The target was the Arm DNA-binding domain-containing protein from Sphingobium.

Target sequence: MSLTIIEIKNAKPQASDYRLADSQGLFLHVTPAGGKVWRYRYRVGPREKTLTLGKYPELGLVAAREAHYEARKLVLEGKDPALEKQMICPHRVARLVC

Starting nanobody, numbered sequentially along the chain: QVQLVESGGGLVQAGGSLRLSCAVSGRTLSDYAMGWFRQAPGKEREFVATIGARYGTALYADSVKGRFTISRDTAKNMVFLQMNSLKIEDTALYYCAVRRPGLFFRYYDPDAYIYWGQGTQVTVSS

Modelled complex:
């Protein structure tokens, strides 16, 4: 079920971590300290992985969905968005395109 | 073949406004995030603004936040940069660019962009 801005704002910390699902593996992770972190759960082969997209409110709902869309597009192409996020060009010569 | 053509640059007094346009051909914008960069003489190309492919999420460099607005018209395959309250330090050659899919977190990095326009000059005078 898709999240609303009101649900996100009103999500209160609880004794343990919990998650509010949006869609297709995107969720807001709420910590006992009150932190709210956008995460994306996806599969690479047989392994399930979770990518951190950013913290609420610095990354709002629409921006989290944008980041999720781009990450999911990579997953559908058989790529791992965690590796693409952190990839550094091995032959970075004067910022030439890899 | 993807081509980008910027327009709308010119000479403007400090405090004035300009609207830059970027016409994209050879591919539909609905599949791509876009960005604006600028380069002043003797300086590195620097990030100005980006707009997301799907939801139109806009992000800005701190130096332009609140003064510049990026927008797009997907039907016309165009991206715009509305520049208000222009300062002398905004003087630069302005480029639009297409970001490689999946590189949302590198939106500020010119190396994340695969197609570039020729640029349009913006000159702000006192």
């Amino acid at each position: 079920m898709s999240l609303t801005i009101i649900e996100i704002k009103n999500a209160k910390p609880q004794a343990s971590d919990y998650r509010l699902a949006d869609s297709q593996g995107l969720f807001l992770h709420v910590t006992p300290a009150g932190g709210k972190v956008w995460r994306y759960r996806y599969r690479v082969g047989p392994r399930e992985k979770t990518l951190t997209l950013g913290k609420y409110p610095e990354l709002g709902l629409v921006a989290a969905r944008e980041a999720h869309y781009e990450a999911r597009k990579l997953v559908l192409e058989g790529k791992d968005p965690a590796l693409e996020k952190q990839m550094i060009c091995p032959h970075r010569v004067a910022r030439l395109v890899c | 073949q993807v081509q980008l053509v910027e327009s709308g640059g010119g000479l403007v007094q400090a405090g004035g406004s300009l609207r830059l346009s970027c016409a994209v051909s050879g591919r539909t914008l609905s599949d791509y995030a876009m960005g604006w960069f600028r380069q002043a003489p003797g300086k590195e190309r620097e990030f100005v603004a980006t707009i997301g492919a799907r939801y139109g999420t806009a992000l800005y460099a701190d130096s332009v936040k609140g003064r510049f607005t990026i927008s797009r018209d997907t039907a016309k395959n165009m991206v715009f940069l509305q520049m208000n309250s222009l300062k002398i330090e905004d003087t630069a050659l302005y480029y639009c660019a297409v970001r490689r899919p999946g590189l949302f977190f590198r939106y500020y990095d010119p190396d994340a962009y695969i197609y570039w326009g020729q640029g349009t000059q913006v000159t702000v005078s006192s």

Every structure and every verdict on binding here came from computation, not from measurement.

The first mutant combined Y55R, T57N and F105V. In the nanobody's CDR2, Y55 had rested on target V62, R65 and E66, and T57 had hydrogen-bonded to E66; in CDR3, F105 had touched target L53 and K85. Predicted affinity decreased sharply, and the starting design remained the parent sequence. No reliable complex emerged, and the three effects could not be separated.

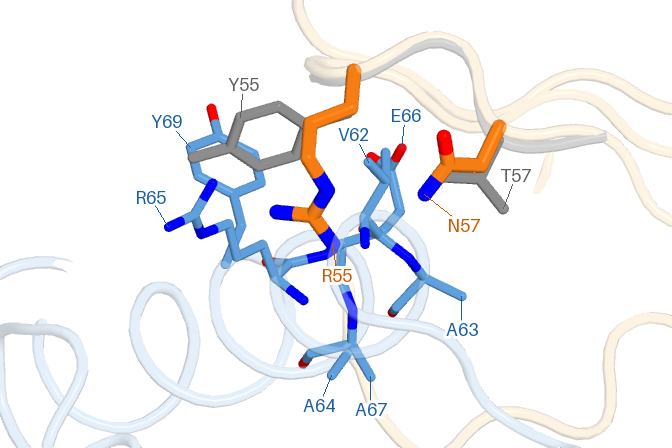
Y55R and T57N on the parent's pose near target V62, R65 and E66, with old side chains gray, new ones orange and target residues blue. Dashes in these pictures mark polar contacts in a single prediction; the discussion ignores those that don't recur across predictions.

A53H enlarged a CDR2 residue whose backbone hydrogen-bonded to target E66. Computed binding stayed about level, so the substitution was not kept. In a shifted pose, histidine retained that bond and leaned on target Y69 and E70, but the added contact brought no evident benefit.

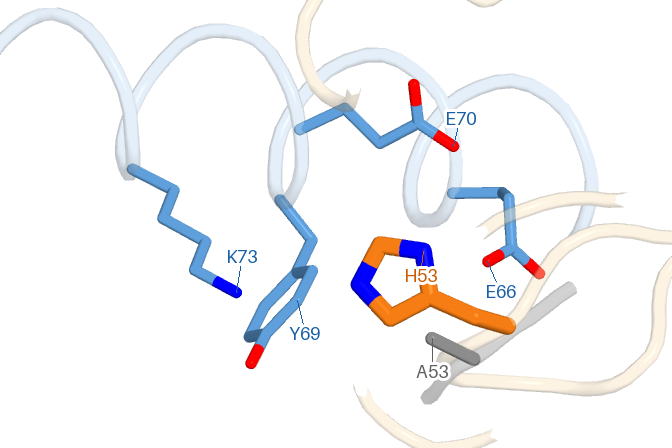
A53H beside target E66, Y69 and E70.

F105H put a smaller, more polar ring where phenylalanine had met target L53 and K85. It was expected neither to help nor to hurt, and F105 stayed. Histidine kept only K85 as the pose moved. Nanobody L103 and F104 lost their backbone bonds to target E70, while D31 gained a salt bridge to target K73, so losses and gains may have cancelled.

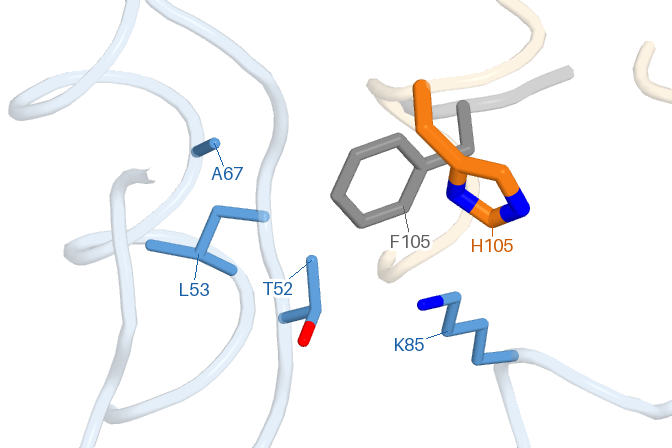
F105H near target L53 and K85.

G56A added a methyl group to another CDR2 residue bonded through its backbone to target E66. Predicted affinity held steady, and the parent sequence stood. The bond survived, suggesting that this position did not strictly need glycine.

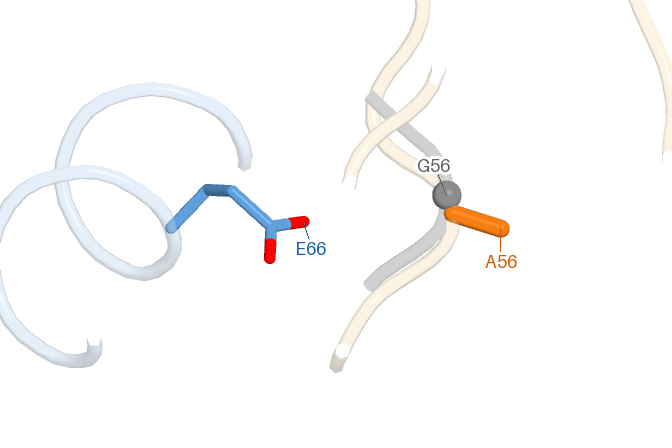
G56A next to target E66.

F104E, F105Q and D111E came together in CDR3. F104 had covered target E66, A67 and E70, F105 had touched target L53 and K85, and D111 had no stable partner. The set was computed to be strongly unfavorable and was dropped. It gave no dependable pose; plausibly, two polar replacements removed packing and brought a negative charge close to the target's glutamates.

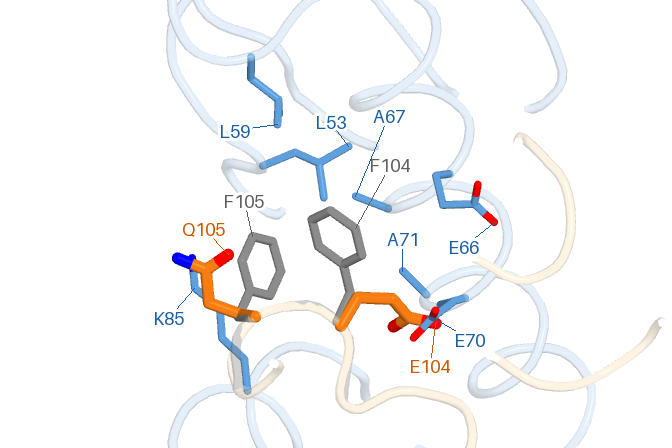
F104E and F105Q on the parent's pose, with target L53, E66, E70 and K85.

D111E was then tried alone, lengthening that unpartnered acid. Computed binding was essentially unchanged, and D111 remained. Glutamate found no lasting contact either, which pointed to positions 104 and 105 as the likely source of the previous loss.

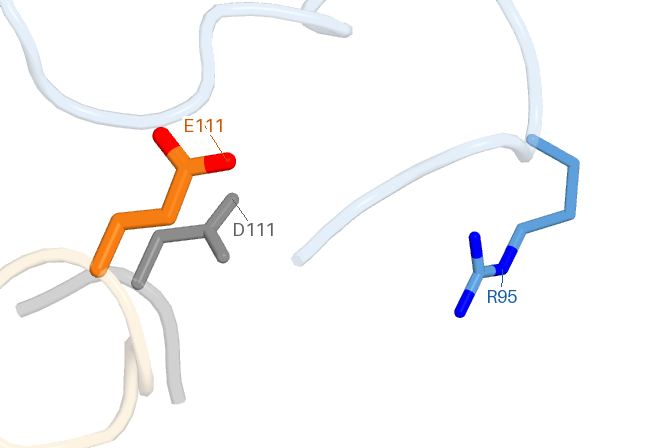
D111E with target R95.

G52D placed an acid at a CDR2 glycine that only grazed target E66. It was expected to reduce affinity and was discarded. The nanobody could not be placed with confidence, leaving crowding, backbone strain and repulsion from E66 as possible causes.

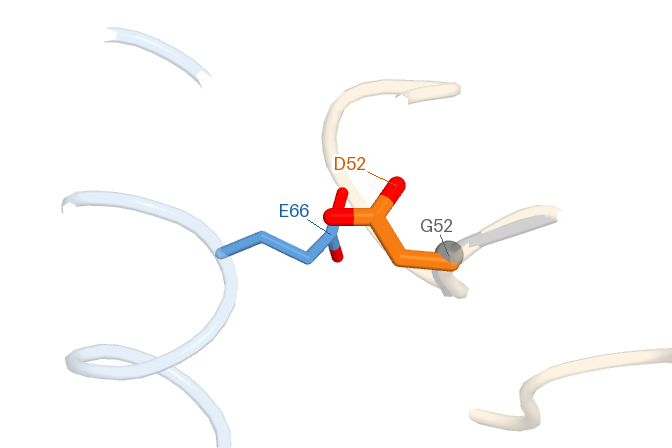
G52D near target E66.

Y55R by itself replaced the ring lying across target V62, R65 and E66. Computed binding went down steeply, so tyrosine stayed. No trustworthy pose remained. Although arginine might have paired with target E66, it would also have approached R65, and a flat, uncharged ring probably suited that stretch of helix better. This substitution alone could have accounted for the first mutant's result.

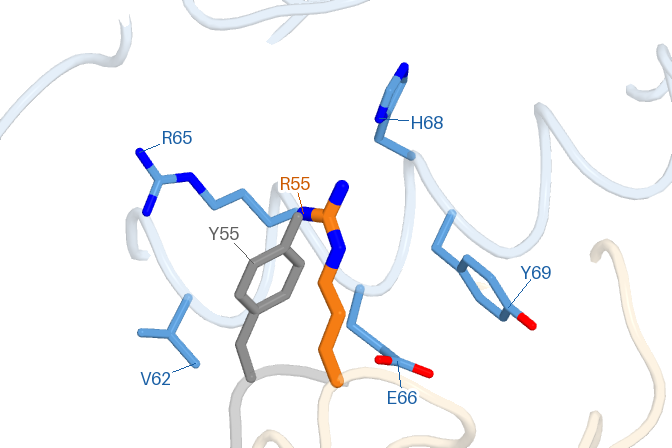
Y55R among target V62, R65, E66 and Y69.

The next mutant carried A53H, F104Y and Y108K. A53 had bonded to target E66, F104 had covered target E66, A67 and E70, and Y108 had made no consistent contact. Predicted affinity increased, and this became the parent sequence. In a shifted pose, H53 hydrogen-bonded to target E70, Y104 extended its packing to target A63, and K108 formed a salt bridge with target E58. Nanobody R100 and R106 also engaged target E84. Added hydrogen-bond donors and positive charge probably suited this acidic surface, but no single substitution could be credited, and A53H alone had been neutral.

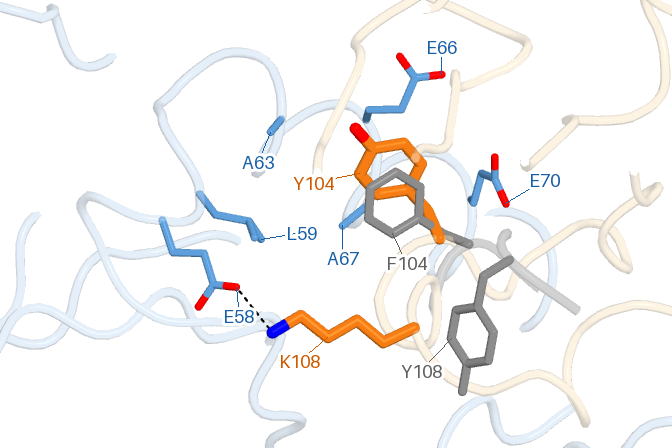
F104Y and Y108K with target E58, A63, E66 and E70.

D111N removed the charge from a residue that now brushed target Q86. The change was computed to be neutral and was not adopted. Asparagine kept the same marginal contact, and nanobody R106 lost its bond to the backbone of target E84 at no apparent cost.

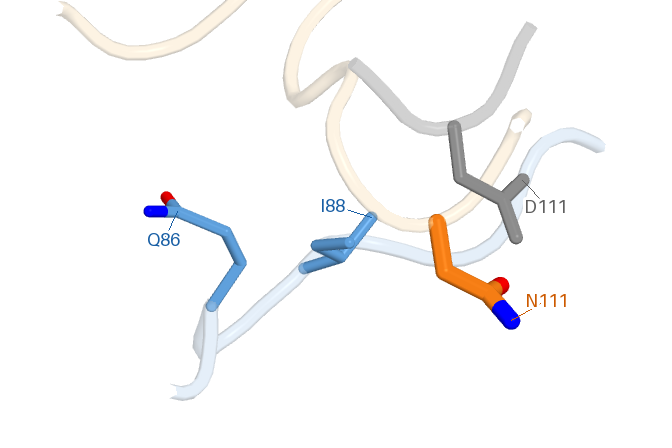
D111N near target Q86 and I88.

G102P altered a CDR3 glycine whose backbone hydrogen-bonded to target E70. It was expected to hurt badly, and glycine was retained. There was no convincing complex to inspect. Proline lacks an amide hydrogen and restricts the backbone, so it probably removed the bond or distorted the loop.

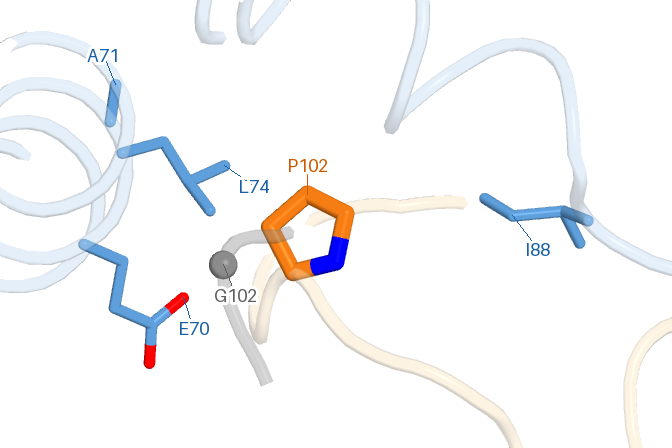
G102P beside target E70, A71 and L74.

T57V exchanged a hydroxyl for a methyl group. Threonine had touched target V62 and A63 and bonded to E66 through both backbone and side chain. Predicted affinity decreased, leaving the parent sequence in place. Valine still met V62 and A63 but lost both bonds to E66. Because the two residues are nearly the same shape, the hydroxyl was the likely difference.

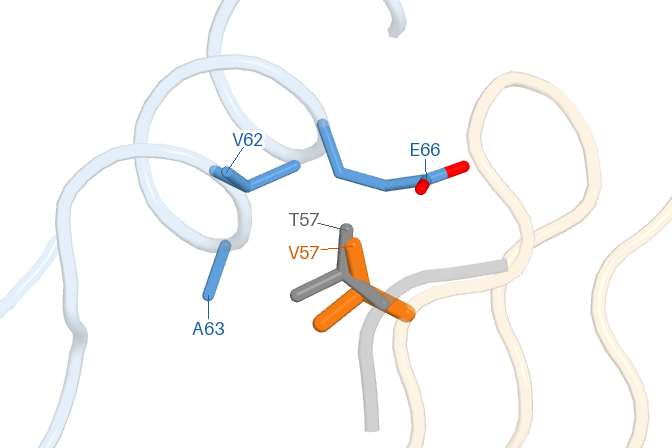
T57V against target V62, A63 and E66.

Another mutant joined A33V, R54N and Y55W. A33 had no regular partner, R54 had rested on target Y69, and Y55 on target R65 and E66; both CDR2 backbones had bonded to E66. Computed binding fell a long way, and none was kept. Without a credible pose, lost packing at 54 could not be distinguished from excess bulk at 33 or 55.

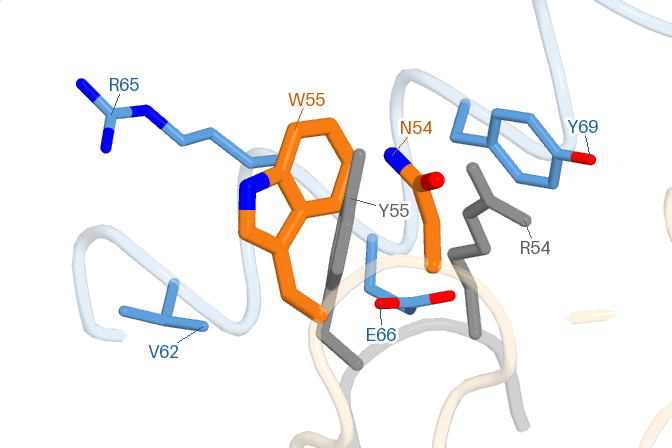
R54N and Y55W near target R65, E66 and Y69.

D31T, R100N and Y104G followed. D31 had no persistent contact, R100 had formed a salt bridge with target E84 and touched K85 and Q86, and Y104 had lain along the target helix from A63 to E70. Predicted affinity hardly moved, and the parent sequence was retained. N100 made only glancing contacts, while G104 lost the ring's packing but preserved the backbone bond to target E70. That bond may have mattered more than the ring, unless the other substitutions compensated.

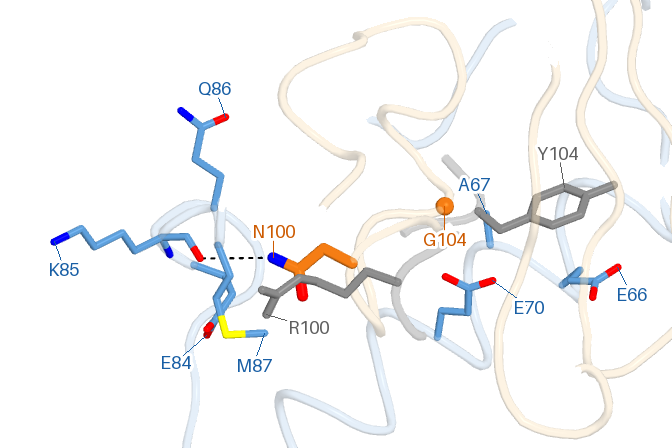
R100N and Y104G with target E66, E70, E84 and K85.

Y104D put an acid in place of the same ring over target A63, E66, A67 and E70. This was computed to be highly unfavorable and was rejected. No reliable pose was found. Since glycine had been tolerated in the preceding mutant, repulsion from target E66 and E70 was a likelier explanation than lost packing alone.

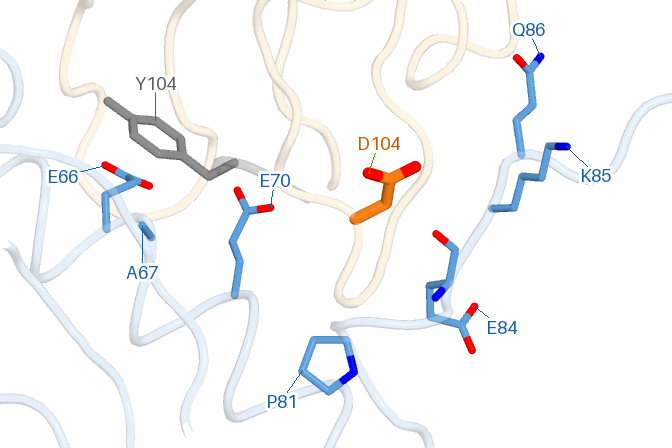
Y104D on the parent's pose near target E66, A67 and E70.

Y32N changed a CDR1 tyrosine with no sustained target contact. It was expected to enhance affinity and entered the parent sequence. Asparagine did not engage the target either. Elsewhere, nanobody D111 gained a salt bridge to target R92, while R100 lost its bridge to target E84 and I114 left target Q86. These exchanges did not clearly explain the gain.

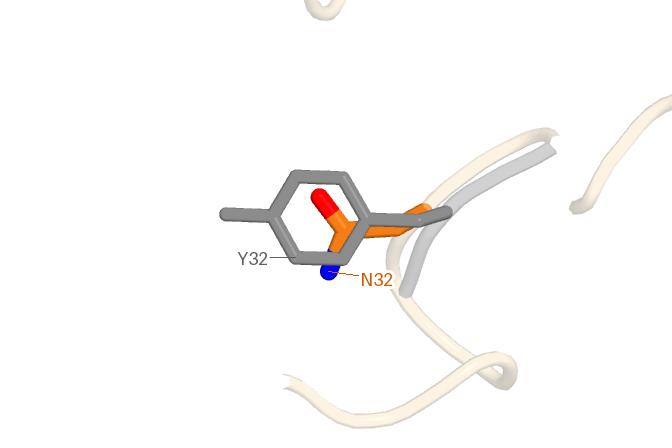
Y32N, with no target residue close enough to draw.

G52A added a methyl group to the glycine at the edge of target E66. Predicted affinity dropped greatly, so G52 stayed. The complex could not be modelled confidently. With both alanine and aspartate disfavored, the position seemed to need glycine's small size or backbone freedom, though why alanine fared worse was unclear.

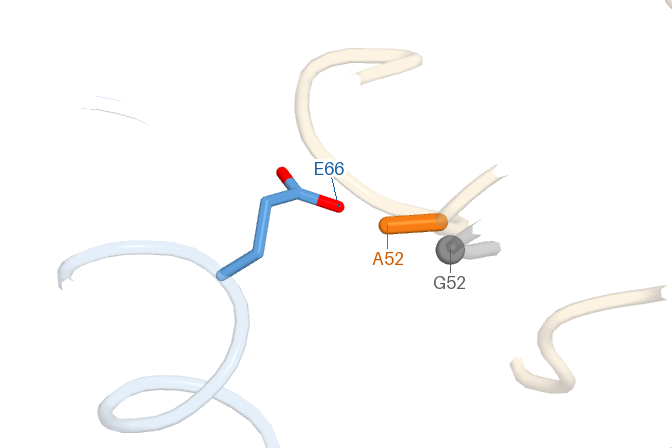
G52A beside target E66.

A33G removed a CDR1 methyl group from a residue that lightly touched target E70. Computed binding went up substantially, and the substitution was carried forward. G33 had no stable contact, but the pose shifted: nanobody D31 formed a salt bridge with target K73, and D111 lost its bridge to target R92. Extra room or flexibility may have let the loops settle better, an indirect effect that the contacts did not establish.

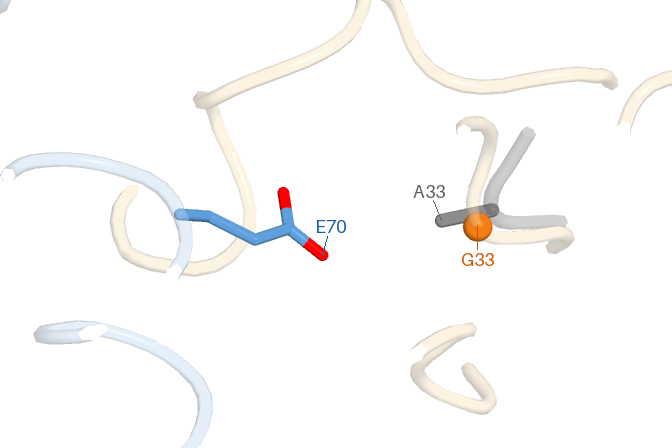
A33G near target E70.

The best design thus carried Y32N, A33G, A53H, F104Y and Y108K. Its interface was confidently modelled, and its predicted affinity was far above that of the start.

Final sequence: QVQLVESGGGLVQAGGSLRLSCAVSGRTLSDNGMGWFRQAPGKEREFVATIGHRYGTALYADSVKGRFTISRDTAKNMVFLQMNSLKIEDTALYYCAVRRPGLYFRYKDPDAYIYWGQGTQVTVSS

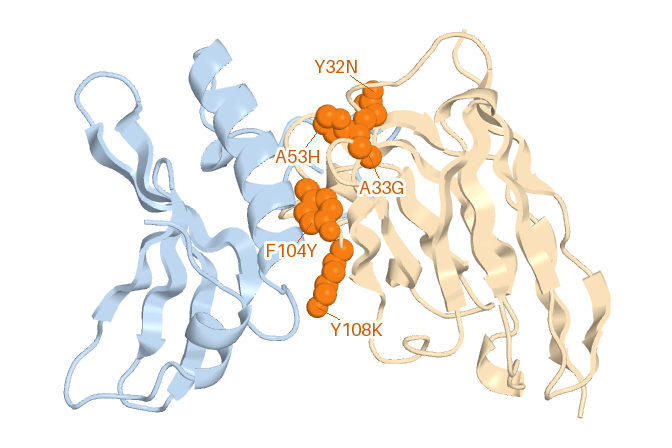
The whole final complex, with the target pale blue, the nanobody pale orange and side chains that differ from the start as orange spheres.

The predictions favored a binder that gripped two glutamates on one target helix, largely through its backbone. Nanobody residues 53 to 57 surrounded target E66, aided by the T57 hydroxyl, while residues 102 to 104 and the positive R99 held target E70. Around that core, the favored design placed Y55 against the helix, F105 on target L51, L53 and P81, and complementary charges at 108 and 31 facing target E58 and K73. Position 104 appeared to accept uncharged residues of very different sizes, and 105 tolerated histidine. The predictions also preferred glycine at 33, 52 and 102, and asparagine over tyrosine at 32. They argued against an acid at 104, arginine at 55, valine at 57, proline at 102 and even a small side chain at 52.